Engineer: A lysine on the target forms salt bridges with two of our nanobody's loops at once. The target is a LexA family protein from Bacillaceae.

Target sequence: MGYEIVGPETVSGREVFGLLVKEDSMVGDGIYNGDTVIVVKQREISSSDIAVVAINEDEATLKRVKCEGEICMLMPSNPSLQPSLVPIKDVFIIGKVIQSRRYFE

Starting nanobody: EVQLVESGGGLVQPGGSLRLSCAASGRGFGRYDVGWFRQAPGKGRELVASIIAYFGVTYYPDSVEGRFTISRDNAKRMVYLQMNSLRAEDTAVYYCAAELLTPRGEPYQYWGQGTQVTVSS

Co-folded model of the target and the binder:
Amino acid sequence: MGYEIVGPETVSGREVFGLLVKEDSMVGDGIYNGDTVIVVKQREISSSDIAVVAINEDEATLKRVKCEGEICMLMPSNPSLQPSLVPIKDVFIIGKVIQSRRYFE
Amino acid sequence: EVQLVESGGGLVQPGGSLRLSCAASGRGFGRYDVGWFRQAPGKGRELVASIIAYFGVTYYPDSVEGRFTISRDNAKRMVYLQMNSLRAEDTAVYYCAAELLTPRGEPYQYWGQGTQVTVSS
Repeated sequence: MGYEIVGPETVSGREVFGLLVKEDSMVGDGIYNGDTVIVVKQREISSSDIAVVAINEDEATLKRVKCEGEICMLMPSNPSLQPSLVPIKDVFIIGKVIQSRRYFE
Repeated sequence: EVQLVESGGGLVQPGGSLRLSCAASGRGFGRYDVGWFRQAPGKGRELVASIIAYFGVTYYPDSVEGRFTISRDNAKRMVYLQMNSLRAEDTAVYYCAAELLTPRGEPYQYWGQGTQVTVSS
């Protein structure tokens, strides 16, 4: 995973960084392998947000997340993929995607 | 659960350098965000460096940018704070703190006991 730092003073007090996307879980939202997403480090996520999330010690991935009681549903945006149900204790929210960037070179 | 123990504090002259260490114990160290905070007498705790779990992205406030460097070694379960070009205003107790970014968790749930850094002539 790569990243790109956006200057810290554009949003006072918020940690912002970029991640190089190496997956296809959100292609339905126009985020493809090779894109860079800009992420705000925060754990508060609405069900409509695209989150950078990890399960236990697995690699982080992009998903929408909805938690009810002790279960979270991790929802891809890809017609070939299915949502997964994960115990809330095993879910870690790294941040919220606020922008995607694609470079044609 | 993670337990944190700081070390490496001491007395140093202005312009000098010091390296703080934070030893972590407990499972899953690589899943924790870790920060260094400092507290001067009569003041609140101030974040001076942080390093994100999974990606290792670092953040520094303006007051220490270019002088302090946080790093981590997950195999040894260690986090370090390299402090260069120290100034008298850097005098404080320094704390290592950690958090899990769970959906309903609180920021920086785990703290060490602190290590004193004194910068004076």

What are we judging these designs on?

Analyst: Structures and outcomes are all computed rather than measured, and changes in binding reflect how a prediction model rates each interface. That lysine is Lys41, with numbering sequential along each chain rather than by an antibody scheme. Every mutation is in the binder, and each design is compared with the reference, the best so far.

Engineer: Take p.Asp33Asn in CDR1 with p.Pro107Asp in CDR3. Asp33 forms a salt bridge with the target's Lys41, while Pro107 grazes its Arg43. What happens?

Analyst: The design is predicted to bind better and becomes the reference. Asn33 only brushes Lys41, but Asp107 forms a salt bridge with Arg43, which exchanges its bridge to the binder's Glu99 for that one and gains a backbone hydrogen bond from the binder's Thr102. The new charge pairing may help, though neither mutation is tested alone.

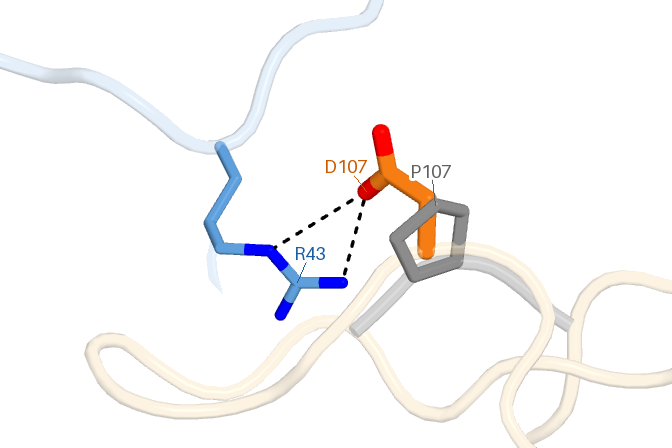
Close-up of p.Pro107Asp beside Arg43, with the old side chain gray, the new one orange and target residues blue. Only one of the repeated predictions is pictured each time, with dashes for its possible hydrogen bonds; the text goes by what most predictions agree on, which may be fewer bonds.

Engineer: What about p.Val57Met with p.Gly105Lys? In CDR2, Val57 rests against the target's Ile5, Pro8 and Phe17; in CDR3, the Gly105 backbone hydrogen-bonds to its Arg43.

Analyst: Predicted binding is far weaker, and the model cannot place the binder reliably. Methionine might crowd the hydrophobic patch, or lysine might repel Arg43 and strain a loop that needs glycine's flexibility. Either mutation could be responsible.

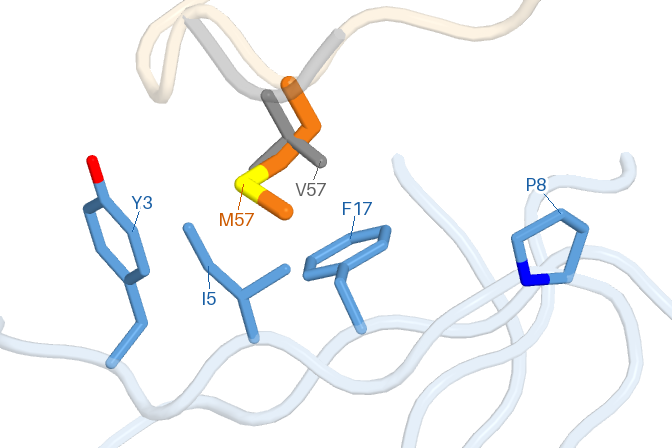
Position 57 for p.Val57Met, with the target's Tyr3, Ile5, Pro8 and Phe17.

Engineer: The binder's Phe55, in CDR2, nestles among the target's Tyr3, Ile5, Phe17, Leu19, Val52, Ala60 and Ile94. How does p.Phe55Trp fare?

Analyst: It ranks lower. Tryptophan keeps most of those neighbours and hydrogen-bonds to the Tyr3 backbone, but loses Phe17. The pocket probably fits the smaller ring more comfortably.

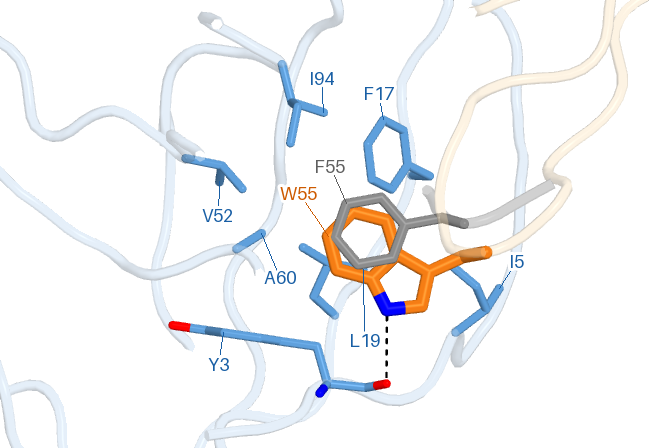
p.Phe55Trp among the target's Tyr3, Ile5, Phe17, Leu19, Val52, Ala60 and Ile94.

Engineer: And p.Arg31Glu in CDR1, where the arginine lies against the target's Phe92?

Analyst: That is predicted to destabilize the complex. Glutamate still touches Phe92, so the contacts alone don't explain it. Charge may, since the target's Glu57 is nearby and would favor a positive neighbour.

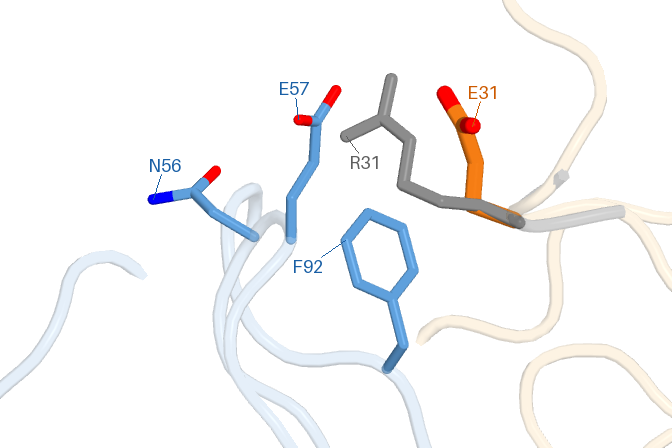
p.Arg31Glu near the target's Asn56, Glu57 and Phe92.

Engineer: Tyr54 in CDR2 contacts the target's Ala54 and Ile94 and hydrogen-bonds to its Asn56 backbone. What does p.Tyr54Ile do?

Analyst: The modelled interface deteriorates. Isoleucine retains only Ile94. It is shorter and has no side-chain hydrogen-bond donor, which suggests that hydrophobicity alone is insufficient here.

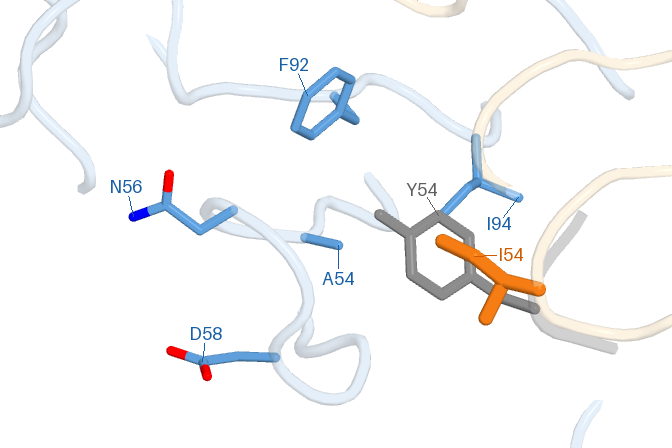
p.Tyr54Ile with the target's Ala54, Asn56, Asp58, Phe92 and Ile94.

Engineer: Consider p.Ile52Asp, also in CDR2. The isoleucine sits against the target's Phe17 and Lys41.

Analyst: This design is predicted to bind far worse. Aspartate makes only glancing contact with the target's Lys41 and Ile94, and the binder's Glu99 loses its salt bridge to Lys41. An acid beside a lysine sounds attractive, but this position probably needs nonpolar bulk against the lysine's hydrocarbon stem.

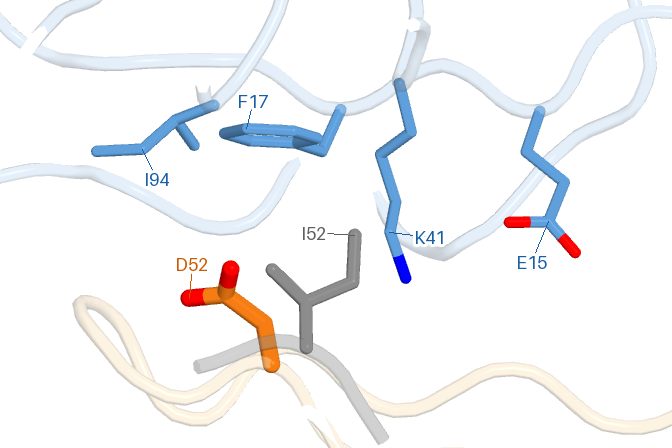
p.Ile52Asp amid the target's Glu15, Phe17, Lys41 and Ile94.

Engineer: Tyr108 in CDR3 just skims the target's Lys41. How does p.Tyr108Glu compare?

Analyst: Predicted binding is weaker. Glutamate finds no lasting partner, and the loop's contacts shift. The binder's Leu101 and Asp107 lean on the target's Arg43, and its Pro103 reaches the target's Cys72. However, Thr102 and Gly105 lose their backbone hydrogen bonds to Arg43, and Thr102 leaves the target's Phe92. The tyrosine may help hold CDR3 in shape.

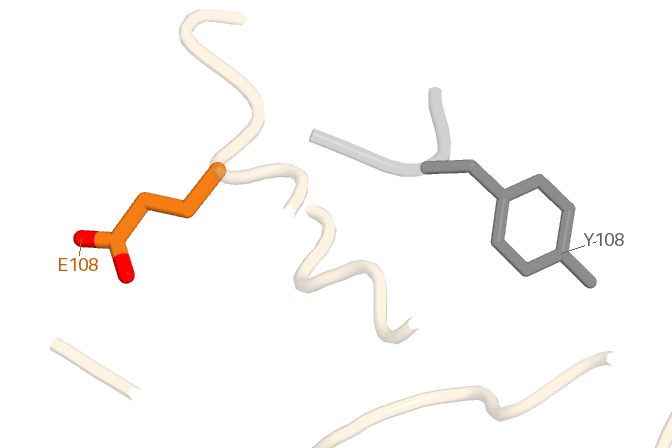
p.Tyr108Glu, with the old binder laid onto the new pose and no target residue close enough to draw.

Engineer: What about p.Tyr59Phe in CDR2? Tyr59 touches the target's Pro8, Glu9 and Glu15 and hydrogen-bonds to its Val16 backbone.

Analyst: The modelled interface improves, making this the reference. Phenylalanine gives up the hydrogen bond and lies against Pro8, Glu15, Val16 and Phe17, while the binder's Ile52 loses Phe17. The ring seems to matter more than the hydroxyl, but this exchange of contacts doesn't clearly explain the gain.

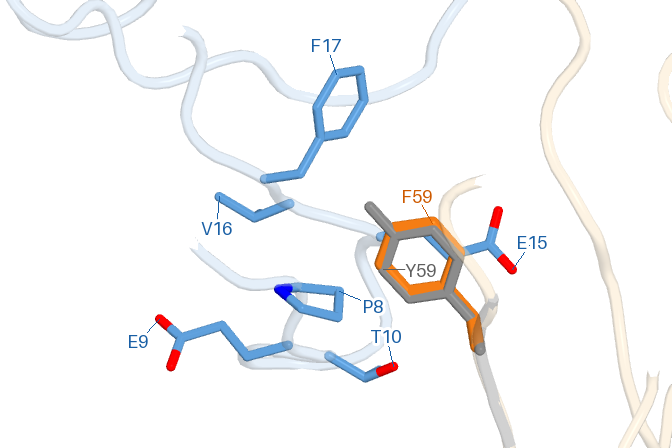
p.Tyr59Phe alongside the target's Pro8, Glu9, Thr10, Glu15, Val16 and Phe17.

Engineer: In CDR3, Glu99 bridges to the target's Lys41, and Glu106 lightly touches its Arg43. What comes of p.Glu99Asp with p.Glu106Lys?

Analyst: The pair ranks far lower, with no dependable binding arrangement. Aspartate keeps the charge but is one carbon shorter, so it may fall short of Lys41. The charge reversal at 106 cannot be separated from that here.

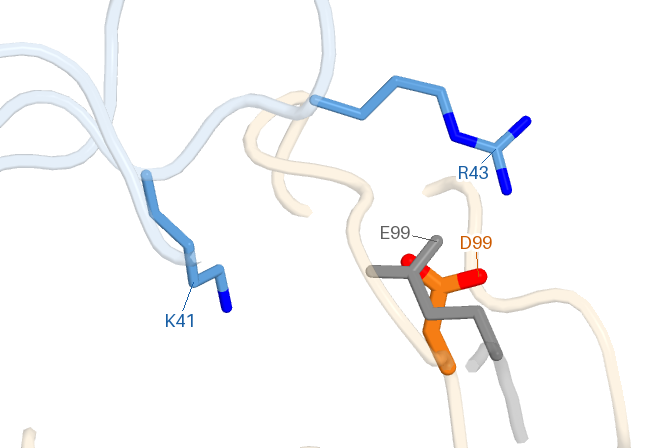
Position 99 for p.Glu99Asp, with the target's Lys41 and Arg43.

Engineer: Suppose p.Ile52Asp goes into the present reference, where Ile52 contacts only the target's Lys41.

Analyst: It is predicted to bind worse, though by less than before. Aspartate merely brushes the target's Ile94, and the binder's Phe55 picks up the target's Phe17. In neither background does the acid bridge to Lys41, which supports a nonpolar role for this position.

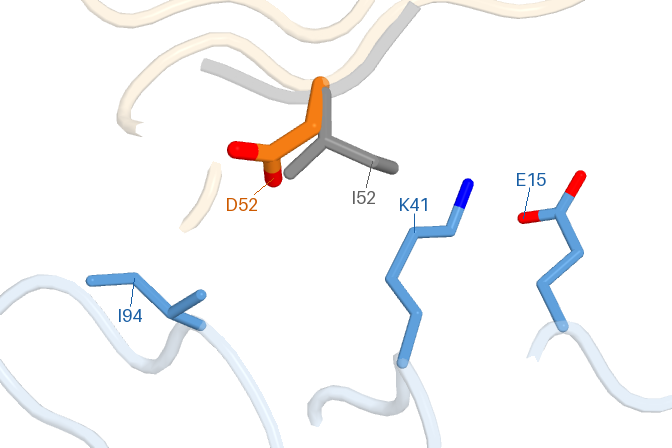
p.Ile52Asp with the target's Glu15, Lys41 and Ile94.

Engineer: Ser50 in CDR2 hydrogen-bonds to the target's Glu15. What is the effect of p.Ser50His?

Analyst: Predicted binding is essentially unchanged, so the reference stays. Histidine preserves that bond and adds contact with the target's Lys41, while the binder's Phe59 loses the target's Phe17. Either polar side chain appears adequate.

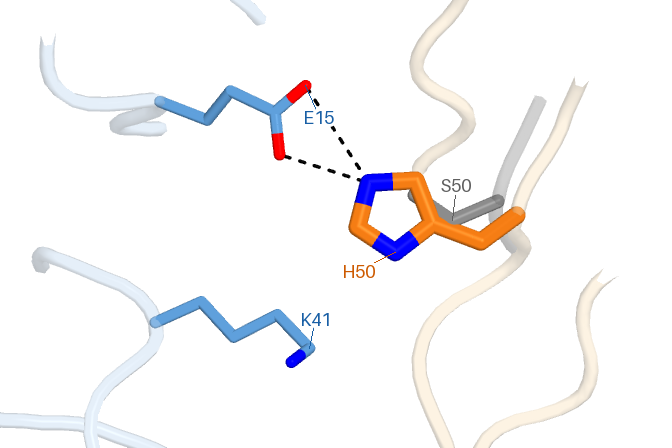
p.Ser50His beside the target's Glu15 and Lys41.

Engineer: And p.Gly30Arg with p.Glu99Asp? Gly30 in CDR1 has no persistent target contact, and Glu99 still pairs with the target's Lys41.

Analyst: The modelled interface deteriorates sharply, and the binder's placement is again uncertain. Both designs containing Asp99 behave this way, which casts suspicion on the shortened acid. It is never tested alone, though, and replacing glycine could also distort CDR1.

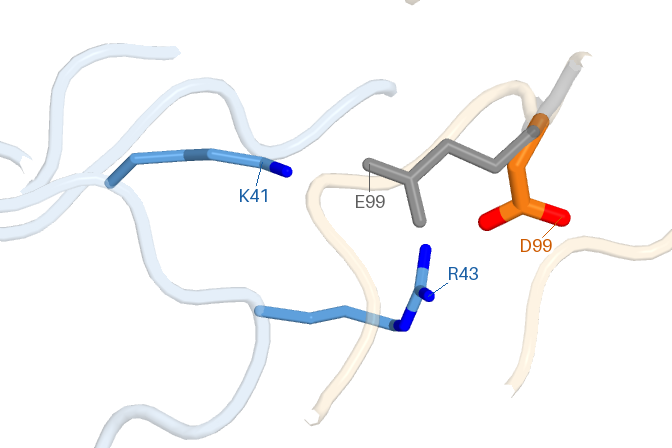
p.Glu99Asp near the target's Lys41 and Arg43, with the variant laid onto the earlier design's pose.

Engineer: Leu101 in CDR3 lies along the target's Phe92, Ile93 and Ile94, with a backbone-to-backbone hydrogen bond to Ile93. How does p.Leu101Asn do?

Analyst: It ranks about level and is not carried forward. Asparagine loses the hydrophobic contacts but keeps the backbone bond and adds another hydrogen bond to the Ile93 backbone. Elsewhere, the binder's Asn33 gains contact with the target's Lys41, and its Thr102 loses the bond to the target's Arg43. The gains and losses may simply cancel.

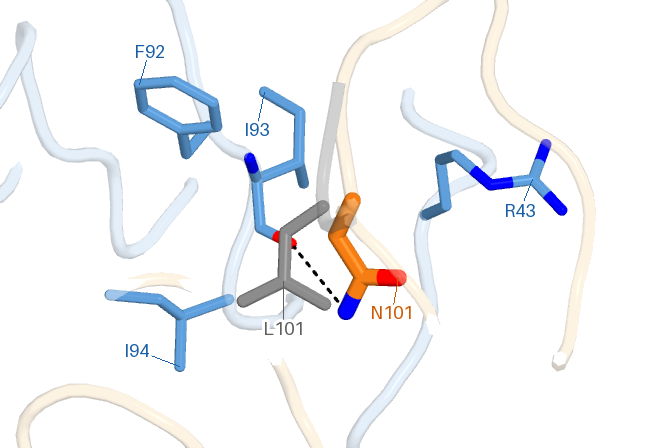
p.Leu101Asn with the target's Arg43, Phe92, Ile93 and Ile94.

Engineer: Its neighbour Leu100 rests on the target's Phe92. What happens with p.Leu100Asp?

Analyst: It is predicted to stabilize the complex and becomes the reference. Aspartate only grazes the target's Arg43 and Phe92, while the binder's Thr102 gains contact with the target's Lys89. A negative charge near Arg43 may help, but no new salt bridge appears, so that explanation is tentative.

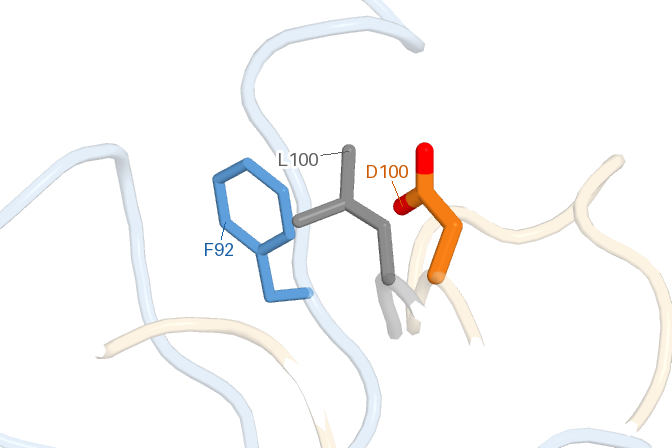
p.Leu100Asp next to the target's Phe92.

Engineer: Take p.Tyr54Trp with p.Glu106Lys. Tyr54 now contacts the target's Ala54, Phe92 and Ile94 and bonds to its Asn56 backbone; Glu106 skims its Arg43.

Analyst: Predicted binding is stronger, and both mutations enter the reference. Tryptophan keeps those three hydrophobic neighbours and hydrogen-bonds to the target's Asp58 backbone instead. Lys106 remains peripheral, and the binder's Thr102 loses the target's Lys89. The broader ring is a plausible contributor, but it is not isolated. Lys106 is tolerated here, which further implicates Asp99 in their earlier pairing.

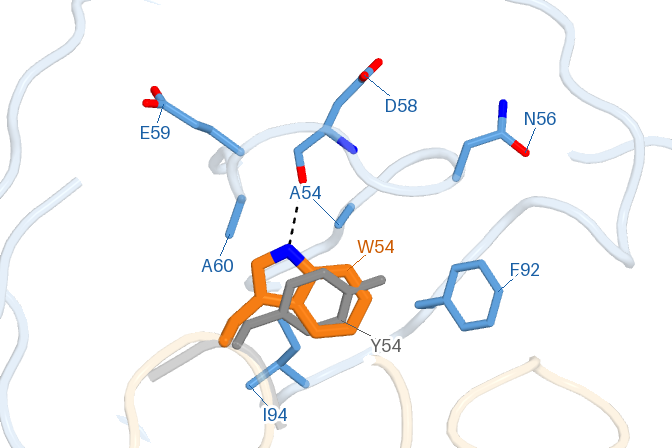
p.Tyr54Trp among the target's Ala54, Asn56, Asp58, Glu59, Ala60, Phe92 and Ile94.

Engineer: What about p.Gly28Ala in CDR1 with p.Tyr108Asp? Gly28 brushes the target's Glu57, and Tyr108 its Lys41.

Analyst: The design ranks lower. Neither new residue keeps a steady contact. The binder's Asn33, Phe55 and Leu101 gain contacts with the target's Lys41, Phe17 and Ile93 respectively, but its Glu99 loses the Lys41 bridge. This fits a supporting role for Tyr108, although Ala28 may share responsibility.

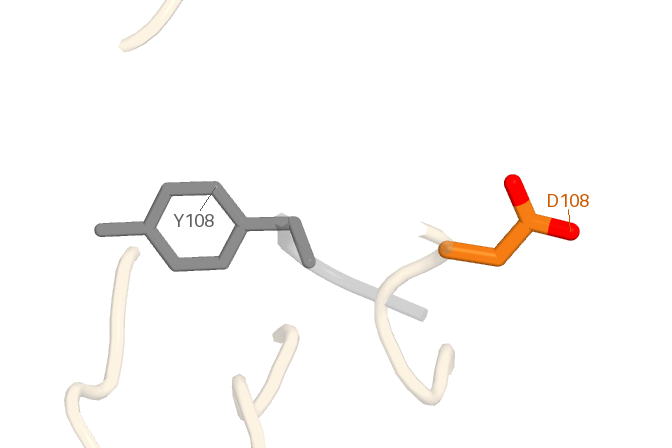
p.Tyr108Asp, with the old binder laid onto the new pose and no target residue near enough to show.

Engineer: The binder's Phe59 now touches the target's Pro8, Glu9, Glu15, Val16 and Phe17. What does the reversion p.Phe59Tyr give?

Analyst: The modelled interface holds about steady, so Phe59 stays. Tyrosine restores the hydrogen bond to the Val16 backbone and loses Glu9 and Phe17, while the binder's Ile52 and Phe55 take up Phe17. Phenylalanine's earlier advantage apparently depends on the surrounding sequence.

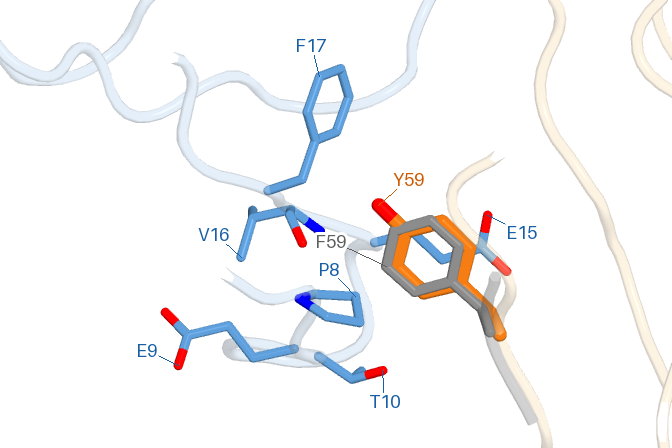
p.Phe59Tyr against the target's Pro8, Glu9, Thr10, Glu15, Val16 and Phe17.

Engineer: Which design is best overall?

Analyst: The one carrying p.Asp33Asn, p.Tyr54Trp, p.Tyr59Phe, p.Leu100Asp, p.Glu106Lys and p.Pro107Asp. It is predicted to bind far better than the start, and its interface is modelled with confidence.

Final nanobody: EVQLVESGGGLVQPGGSLRLSCAASGRGFGRYNVGWFRQAPGKGRELVASIIAWFGVTFYPDSVEGRFTISRDNAKRMVYLQMNSLRAEDTAVYYCAAEDLTPRGKDYQYWGQGTQVTVSS

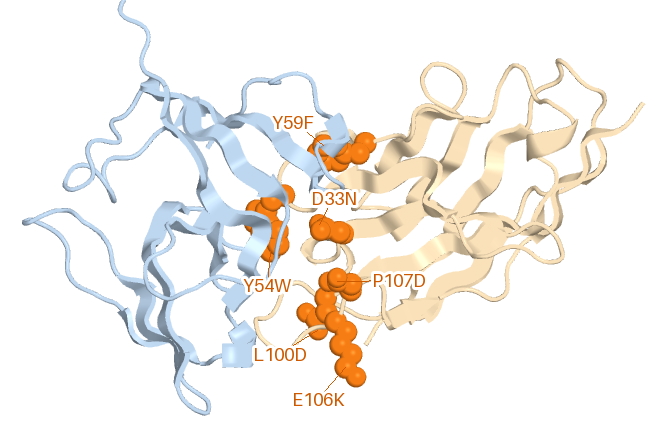
The whole final complex, with the target pale blue, the binder pale orange and side chains that differ from the start as orange spheres.

Engineer: So what does this target want from a binder?

Analyst: The predictions favor a hydrophobic CDR2 backed by well-placed charges. Binder position 55 suits phenylalanine, in the pocket lined by the target's Leu19, Val52, Ala60 and Ile94. Position 54 suits a large aromatic that can donate a hydrogen bond, 52 a nonpolar side chain, and 59 either phenylalanine or tyrosine. At 50, serine or histidine serves the target's Glu15.

In CDR3, they favor Glu99 reaching the target's Lys41, with aspartates at 100 and 107 near its Arg43. The backbone at 101 pairs with the target's Ile93, and the retained Pro103 sits among its Cys67, Ile88, Val91 and Ile93. In CDR1, Arg31 lies on the target's Phe92 and, in the final model, bridges to its Glu57.

They disfavor acids at binder positions 31, 52 and 108, isoleucine at 54 and tryptophan at 55. Shortening Glu99 and enlarging Val57 or Gly105 also look risky, though that evidence comes only from paired mutations.